Engineering an antibody Fv against a glutaredoxin domain protein

The target is a glutaredoxin domain-containing protein from Methylophaga, and the sequence used may represent one domain of it. The site is a mostly helical surface where charged side chains lie beside aromatic and other nonpolar ones.

Target sequence: MGRLLIILGLFIGLSQLNLVQDVVNPPRDFSTLKYEPVVLYSTSWCGYCAKTRRFFERNKINYVEYDIEKSATAKREYDNLGGGGVPLVLVDRQLVRGYNPSLVVQFLDEFAAKTKQQAS

Starting Fv: VH: QVQLVQSGGEVKKPGASVKVSCKASGYTFTDHYNSWVRQAPGQGLEWMGWIFVPIGQTNYEQKFQGRVTMTTDTSTGTAYMELRSLTSDDTAVYYCARENFGDSEDDFYFALDVWGQGTTVTVSS VL: DIQLTQSPDSLAVSLGERATINCKSSQSLYYSSTNKNDLAWYQQKPGQPPKLLIYWASTRASGVPDRFSGSGSGTDFTLTISSLQAEDVAVYYCQQTSKLPFTFGGGTKVDIK

Predicted structure:
């Protein structure tokens, strides 16, 4: 009940339509975010990881990458997130499994909106 | 039967705008970049910019920043490029092209592998 | 911005002879995540749109004849036509897709001698 009411509150706050329109109209520039909310768990040989890195770079999305074969700490974090294959992406602690640009951008837009509200 | 079919040629006066359409068929339009390249008479190829169709993100070459808008209509599989404040220096053939960024791990070689036929835009008084 | 310099600007080659076109990049085009160089070669015949020949510096696109080959790595790249045919008369362009903006070389016109 509380989580549903919070979700409905976010939709009822549809004065956020201005935020959606702002995102649709001007080109996005994620390089100006105040901190880097994106974490990538990967391997060096993974083709979809390479595709995900390229997506981040070409869209100016800053990220921190952990190679789960090169870091035991990264492997444990990956396993604690449920594993299930690479790439595994966190955007502001929200999980994105596999190569999924639309969901990454959705979560980045939500993060940017939260940051803008706190700064005002 | 992968193809890009562009709108017909146009004659414009200085100061006007032009909007070129590019209809995609035979592939998943929403998996790729759509790029625009122009070629002035007797000159080489000039990259103008692109749109990453899955998310609508654009990047424009600096000289076109502020005068170009690239958009898509994913329901029809059509890309658009609008160039405003035309001058005679904008007389060129305008090409749309697919930059390969497909849905497999081996299918993102970032080259313009499908080209439209070109749209001639002539800007004259 | 990455500058691509093609050489020569034009060349004339006898039928059946080798044509060699160079492209030099101001920055490395090697991308370690794929172990590929983000360089493509295009052919443009008179009155036609460009056509992709080579991607990743050395990988031939589908349907491109074996006489076309690409080589090189980092900053120095070569397109070779091993036995020039009449239908190969065209302007050839290199393009880098490593870093925005995705610049083209100036082109090399190939004619029959």
């Amino acid at each position: 009940m509380g989580r549903l009411l919070i979700i409905l509150g976010l939709f009822i706050g549809l004065s956020q339509l201005n935020l959606v329109q702002d995102v649709v109209n001007p080109p996005r520039d994620f390089s100006t975010l105040k901190y880097e909310p994106v974490v990538l768990y990967s391997t060096s040989w993974c083709g979809y990881c390479a595709k995900t890195r390229r997506f981040f770079e070409r869209n100016k999305i800053n990220y921190v990458e952990y190679d789960i074969e090169k870091s035991a700490t990264a492997k444990r974090e990956y396993d604690n997130l449920g594993g299930g294959g690479v790439p595994l992406v966190l955007v502001d602690r929200q999980l994105v499994r596999g190569y999924n640009p639309s969901l990454v951008v959705q979560f980045l837009d939500e993060f940017a909106a939260k940051t803008k509200q706190q700064a005002s | 039967q992968v193809q890009l079919v562009q709108s017909g040629g146009e004659v414009k006066k200085p100061g006007a705008s032009v909007k070129v359409s590019c209809k995609a068929s035979g592939y998943t339009f929403t998996d790729h970049y759509n790029s625009w390249v122009r070629q002035a008479p007797g000159q080489g190829l000039e990259w103008m910019g692109w749109i990453f169709v899955p998310i609508g993100q654009t990047n424009y070459e600096q000289k076109f920043q502020g005068r170009v808008t690239m958009t898509t209509d994913t329901s029809t599989g059509t890309a658009y490029m609008e160039l405003r404040s035309l001058t005679s220096d904008d007389t060129a053939v305008y090409y749309c092209a697919r930059e390969n960024f497909g849905d497999s791990e081996d299918d993102f070689y970032f080259a313009l592998d499908v080209w439209g036929q070109g749209t001639t835009v002539t800007v004259s008084s | 911005d990455i500058q691509l310099t093609q050489s020569p600007d034009s060349l004339a080659v006898s039928l059946g002879e080798r044509a060699t076109i160079n492209c030099k990049s101001s920055q490395s085009l090697y991308y370690s995540s794929t172990n590929k160089n983000d360089l493509a070669w295009y052919q443009q015949k008179p009155g036609q749109p460009p056509k992709l020949l080579i991607y990743w510096a050395s990988t031939r696109a589908s349907g491109v004849p074996d006489r076309f080959s690409g080589s090189g790595s980092g900053t120095d790249f070569t397109l070779t036509i091993s036995s020039l045919q009449a239908e190969d008369v065209a302007v050839y362009y290199c393009q880098q897709t490593s870093k925005l903006p995705f610049t083209f070389g100036g082109g090399t016109k190939v004619d029959i001698k």

Antibody residues are marked HC (heavy chain) or LC (light chain) and numbered sequentially along each chain. Target residues carry no chain label. The site includes a helical stretch from G47 to N59, along with Y99, P101, S102 and V105. All structures and binding outcomes here are computed predictions, not measurements. Each mutant is made from, and compared with, the best design so far, called the working design.

1. HC Q57R replaces a CDR-H2 glutamine that rests against N59 and hydrogen bonds to the R28 backbone. Predicted affinity increases, and the mutant becomes the working design. The arginine bonds to the N59 backbone instead, and HC Y33 also gains a hydrogen bond to N59. Firmer anchoring of this asparagine may explain the gain.

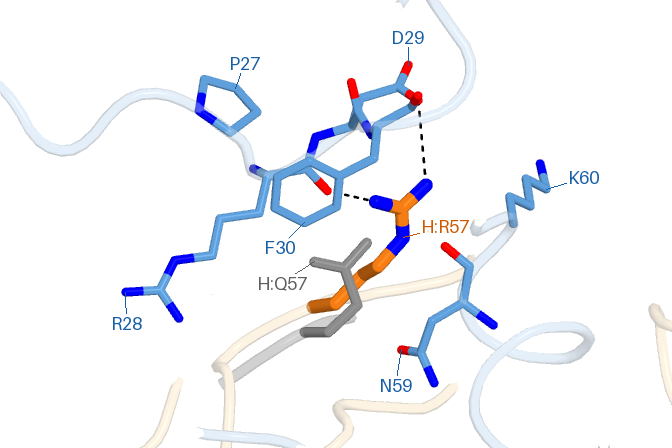
HC Q57R, with the old side chain in gray, the new one in orange, and target residues including R28 and N59 in blue. Only one of the repeated predictions is pictured each time, with dashes for its possible hydrogen bonds; the text goes by what most predictions agree on, which may be fewer bonds.

2. HC F101W/LC L100E changes a CDR-H3 phenylalanine lying against K51, R54, F55 and Y99, and a CDR-L3 leucine that only grazes R58. The calculation favors the pair, and both are kept. The tryptophan retains those contacts and adds a hydrogen bond to Y99. The glutamate forms a salt bridge with R58, as does HC E99, although some other contacts with R58 disappear. An indole donor and a complementary charge could both help, but their effects are not separated.

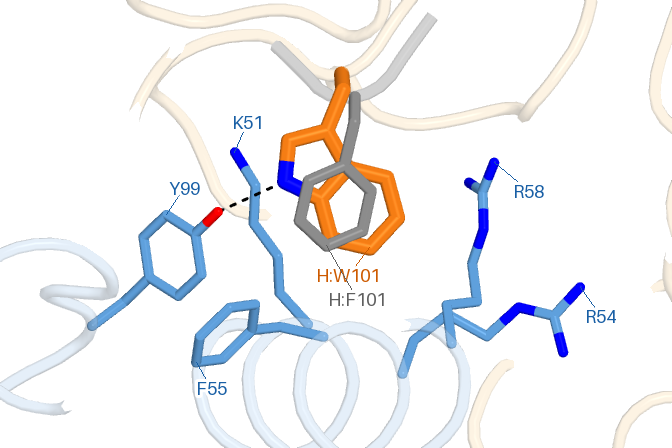
HC F101W with target residues K51, R54, F55, R58 and Y99.

3. HC F52W enlarges a CDR-H2 ring that sits against F55 and P101. This mutant is a far poorer predicted binder and is discarded. Tryptophan touches the same residues, while HC I55 loses P101 and CDR-H3 gains hydrogen bonds. The larger ring may crowd this nonpolar patch, though the contacts hardly explain so large a loss.

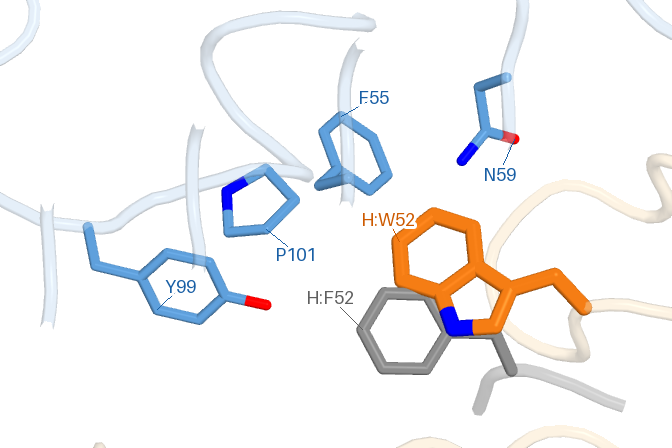
HC F52W with target residues F55, N59, Y99 and P101.

4. LC Y31R replaces a CDR-L1 tyrosine that lies along R54 and E57 and hydrogen bonds to the latter. The modelled interface deteriorates, so tyrosine stays. Arginine makes a salt bridge with E57 but brings positive charge close to R54, which loses its bridge to LC D38. That disruption probably outweighs the new pairing.

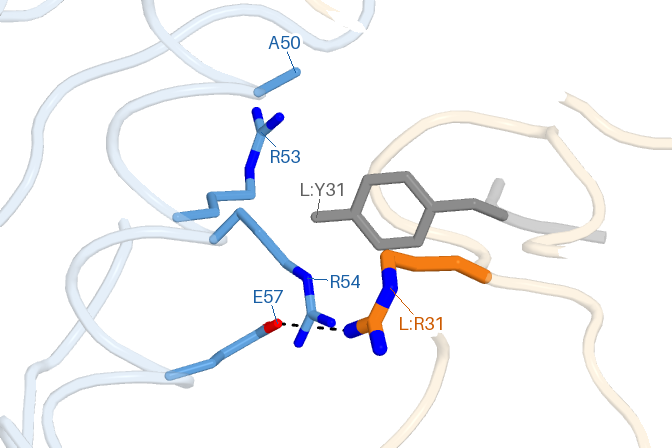
LC Y31R with target residues A50, R53, R54 and E57.

5. HC G102Y adds a side chain to a CDR-H3 glycine whose backbone hydrogen bonds to K51. Predicted affinity decreases, and glycine is retained. The tyrosine scarcely reaches K51, and the backbone bond passes to HC W101. Glycine may allow a loop shape that tyrosine adopts less readily.

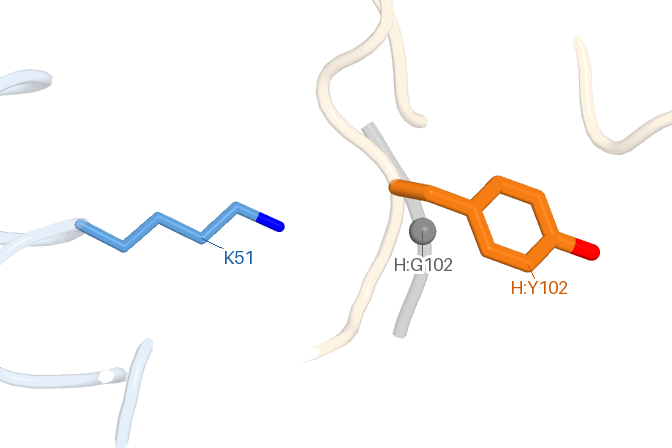
HC G102Y with target residue K51.

6. HC E105P alters a CDR-H3 glutamate that contacts G47 and Y48 and makes a backbone hydrogen bond to Y48. Predicted affinity is essentially unchanged, and the working design stands. Proline keeps the packing without the bond, suggesting that neither the bond nor the charge is essential.

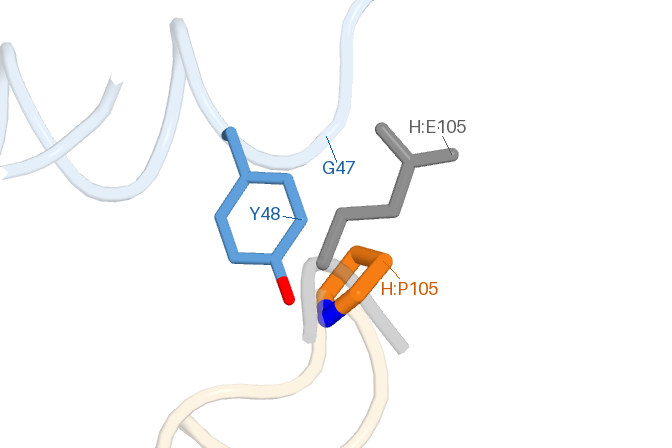
HC E105P with target residues G47 and Y48.

7. HC E105P/HC F110P/LC S98L combines that proline with two mutations near R54, which HC F110 touches and LC S98 engages through a backbone hydrogen bond. The mutant is predicted to bind better, and all three mutations carry forward. HC P105 still meets G47 and Y48, and LC L98 keeps the backbone bond, but HC P110 only brushes R54 and HC W101 loses its packing against Y99. These contacts do not explain the gain. Because HC E105P alone is neutral, the benefit presumably involves one or both of the others.

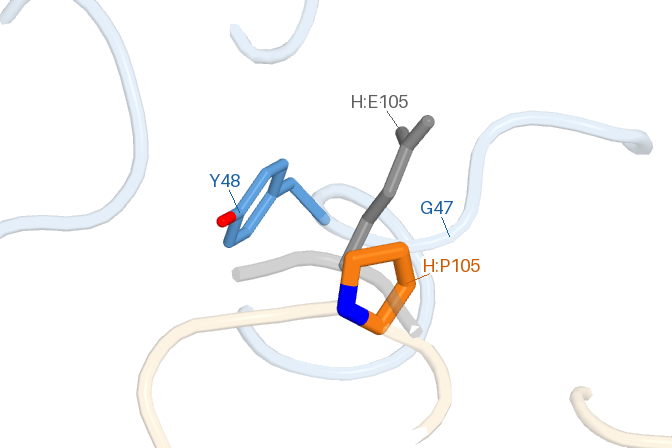
HC E105P in the triple mutant, with target residues G47 and Y48.

8. LC T97Y replaces a CDR-L3 threonine whose backbone hydrogen bonds to R54. The modelled interface improves, giving a new working design. The bond persists, while HC F108 now packs against R54 and HC P110 against both R54 and R58. The tyrosine seems to act indirectly, perhaps by supporting CDR-H3 against the helix.

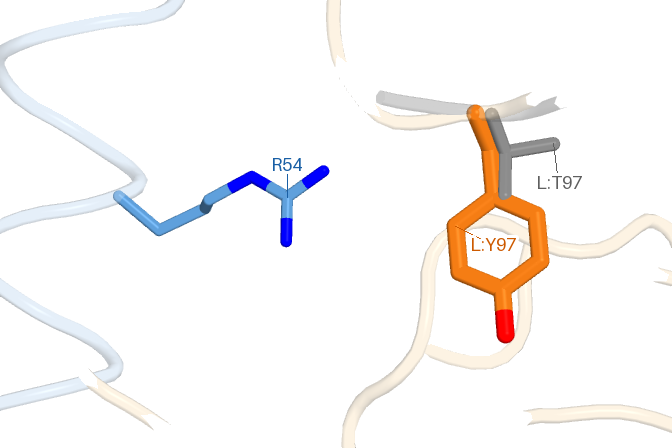
LC T97Y with target residue R54.

9. HC W50L shrinks a CDR-H2 side chain that lies against R58. The calculation disfavors it, and tryptophan remains. Leucine makes little contact with R58, and HC F108 loses R54. HC R57 gains a hydrogen bond to N59 but approaches the like charge of R58. A broad aromatic face probably suits the flat end of the target arginine better.

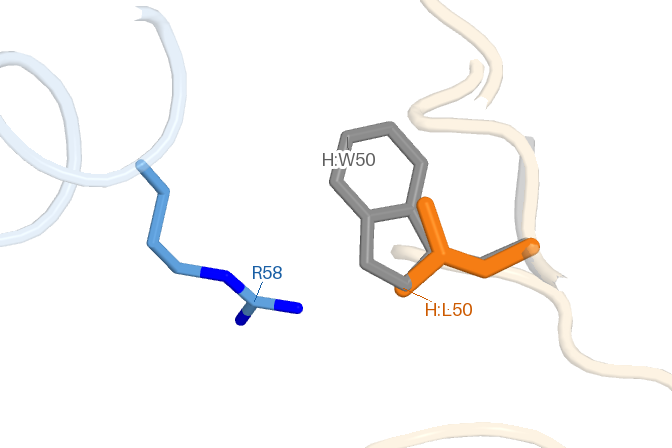
HC W50L with target residue R58, the old binder superimposed on the new pose.

10. HC S104W changes a CDR-H3 serine that only skims Y48. The mutant is predicted to bind about equally well and is not adopted. Tryptophan makes similarly slight contact, so its extra bulk probably lies outside the interface.

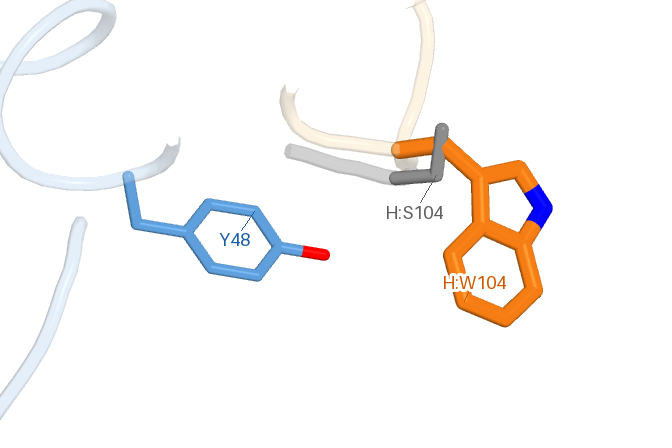
HC S104W with target residue Y48.

11. HC E99S replaces the CDR-H3 glutamate that forms a salt bridge with R58. Predicted affinity decreases sharply, and the mutant is dropped. Serine has no stable contact with the target, and HC P110 loses its packing against R54. Evidently LC E100 cannot compensate, suggesting that R58 is best served by both acids.

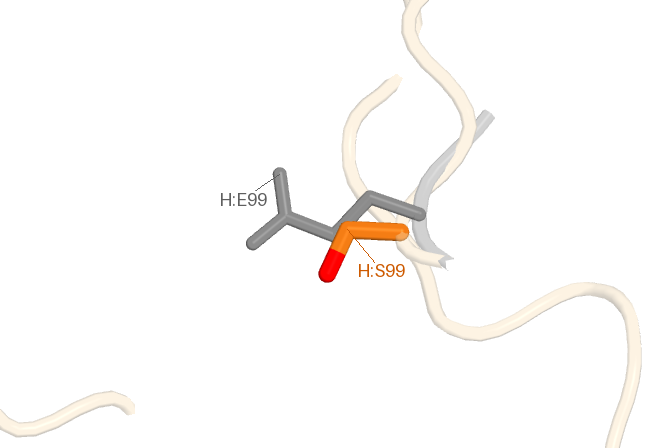
HC E99S, with the old binder superimposed on the new pose and no target residue near enough to draw.

12. HC F52L/W101Q replaces two aromatic residues. HC F52 contacts F55 and P101, while HC W101 spans K51, R54, F55 and R58 and hydrogen bonds to K51 and Y99. The result is a poorer predicted binder, so both rings stay. Leucine retains only F55, and glutamine merely grazes K51 and Y99. Lost packing is the likely cause, though it cannot be apportioned between the mutations.

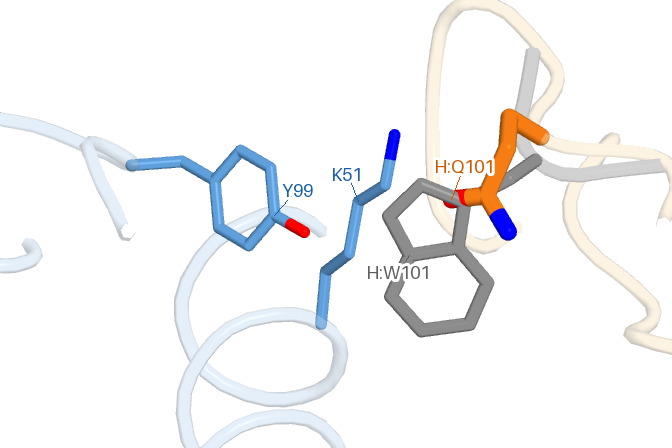
HC W101Q with target residues K51 and Y99, the old binder superimposed on the new pose.

13. LC D38Y changes the CDR-L1 aspartate paired with R54 in a salt bridge. This mutant is predicted to bind worse and is set aside. Tyrosine lies against R54, but HC P110 loses its packing against both R54 and R58. Here a ring appears unable to substitute for a negative charge.

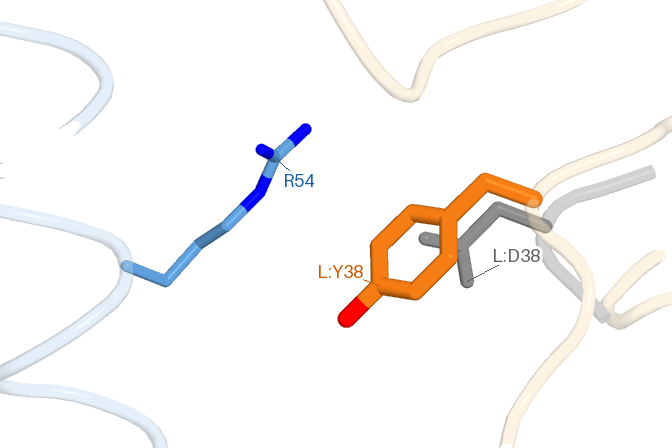
LC D38Y with target residue R54.

14. HC Y33Q replaces a CDR-H1 tyrosine that rests on R58 and hydrogen bonds to N59. Predicted affinity decreases, leaving the working design unchanged. Glutamine finds no lasting contact. Although HC F52 gains N59 and LC Y97 bonds to R58, CDR-H3 loses contacts, including the HC W101 bond to Y99. Polarity alone seems insufficient here.

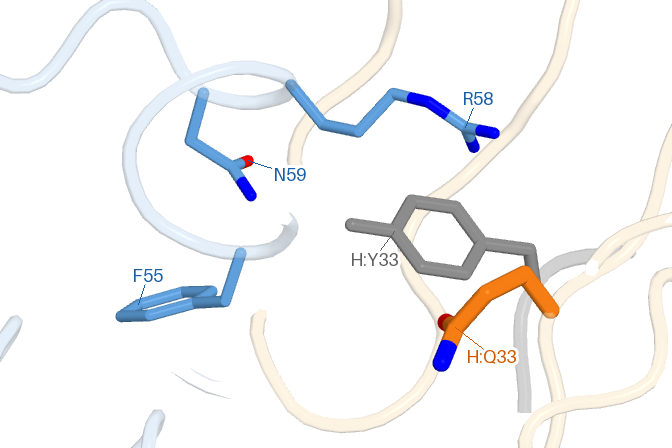
HC Y33Q with target residues F55, R58 and N59.

15. HC Y33L puts a nonpolar side chain in place of the same tyrosine beside R58 and N59. It is disfavored by the calculation and not kept. Leucine hardly reaches R58, HC F52 loses P101, and HC P110 loses R58. Together, the two substitutions suggest that tyrosine suits this position by offering both a packing surface and a hydroxyl.

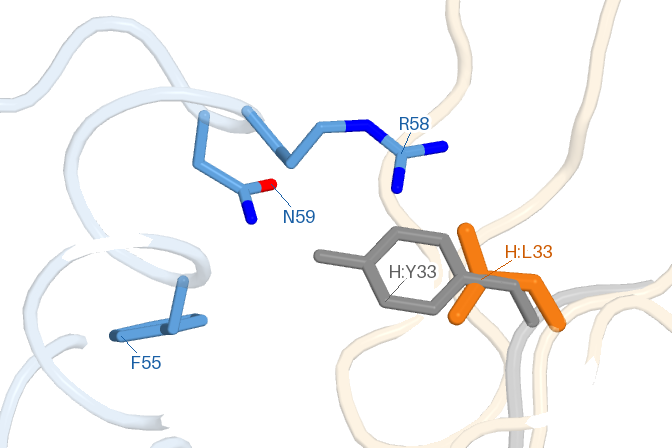
HC Y33L with target residues F55, R58 and N59.

The best design overall is mutant 8, carrying HC Q57R/F101W/E105P/F110P and LC T97Y/S98L/L100E. It is predicted to bind far better than the starting Fv, and its interface is modelled with confidence.

Final Fv: VH: QVQLVQSGGEVKKPGASVKVSCKASGYTFTDHYNSWVRQAPGQGLEWMGWIFVPIGRTNYEQKFQGRVTMTTDTSTGTAYMELRSLTSDDTAVYYCARENWGDSPDDFYPALDVWGQGTTVTVSS VL: DIQLTQSPDSLAVSLGERATINCKSSQSLYYSSTNKNDLAWYQQKPGQPPKLLIYWASTRASGVPDRFSGSGSGTDFTLTISSLQAEDVAVYYCQQYLKEPFTFGGGTKVDIK

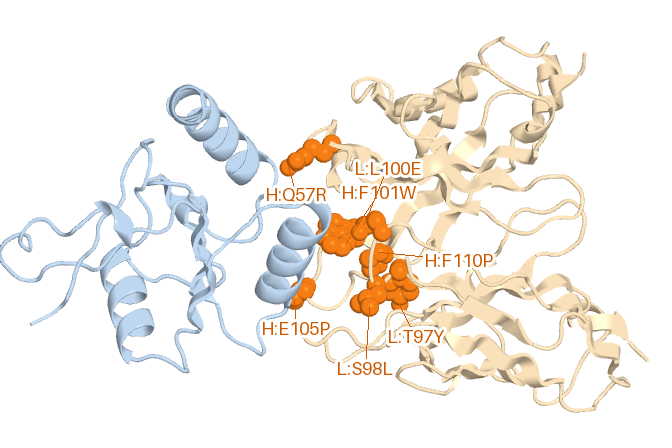
The final complex, with the target in pale blue, the binder in pale orange, and side chains that differ from the start as orange spheres.

The predictions favor a binder that surrounds target R54 and R58 with acids and aromatic rings. R58 pairs with HC E99 and LC E100 and lies against HC Y33 and HC W50, while R54 pairs with LC D38 and lies against LC Y31. Phenylalanine at HC 52 suits the F55 and P101 patch, tryptophan at HC 101 links the helix to Y99, and arginine at HC 57 reaches N59. Glycine at HC 102 and tyrosine at LC 97 are also favored, probably for their effects on loop shape, whereas HC 104 and HC 105 tolerate the substitutions tried. The predictions argue against removing the acids at HC 99 or LC 38, replacing the rings around R58 with smaller side chains, adding bulk at HC 52 or HC 102, and placing positive charge beside R54.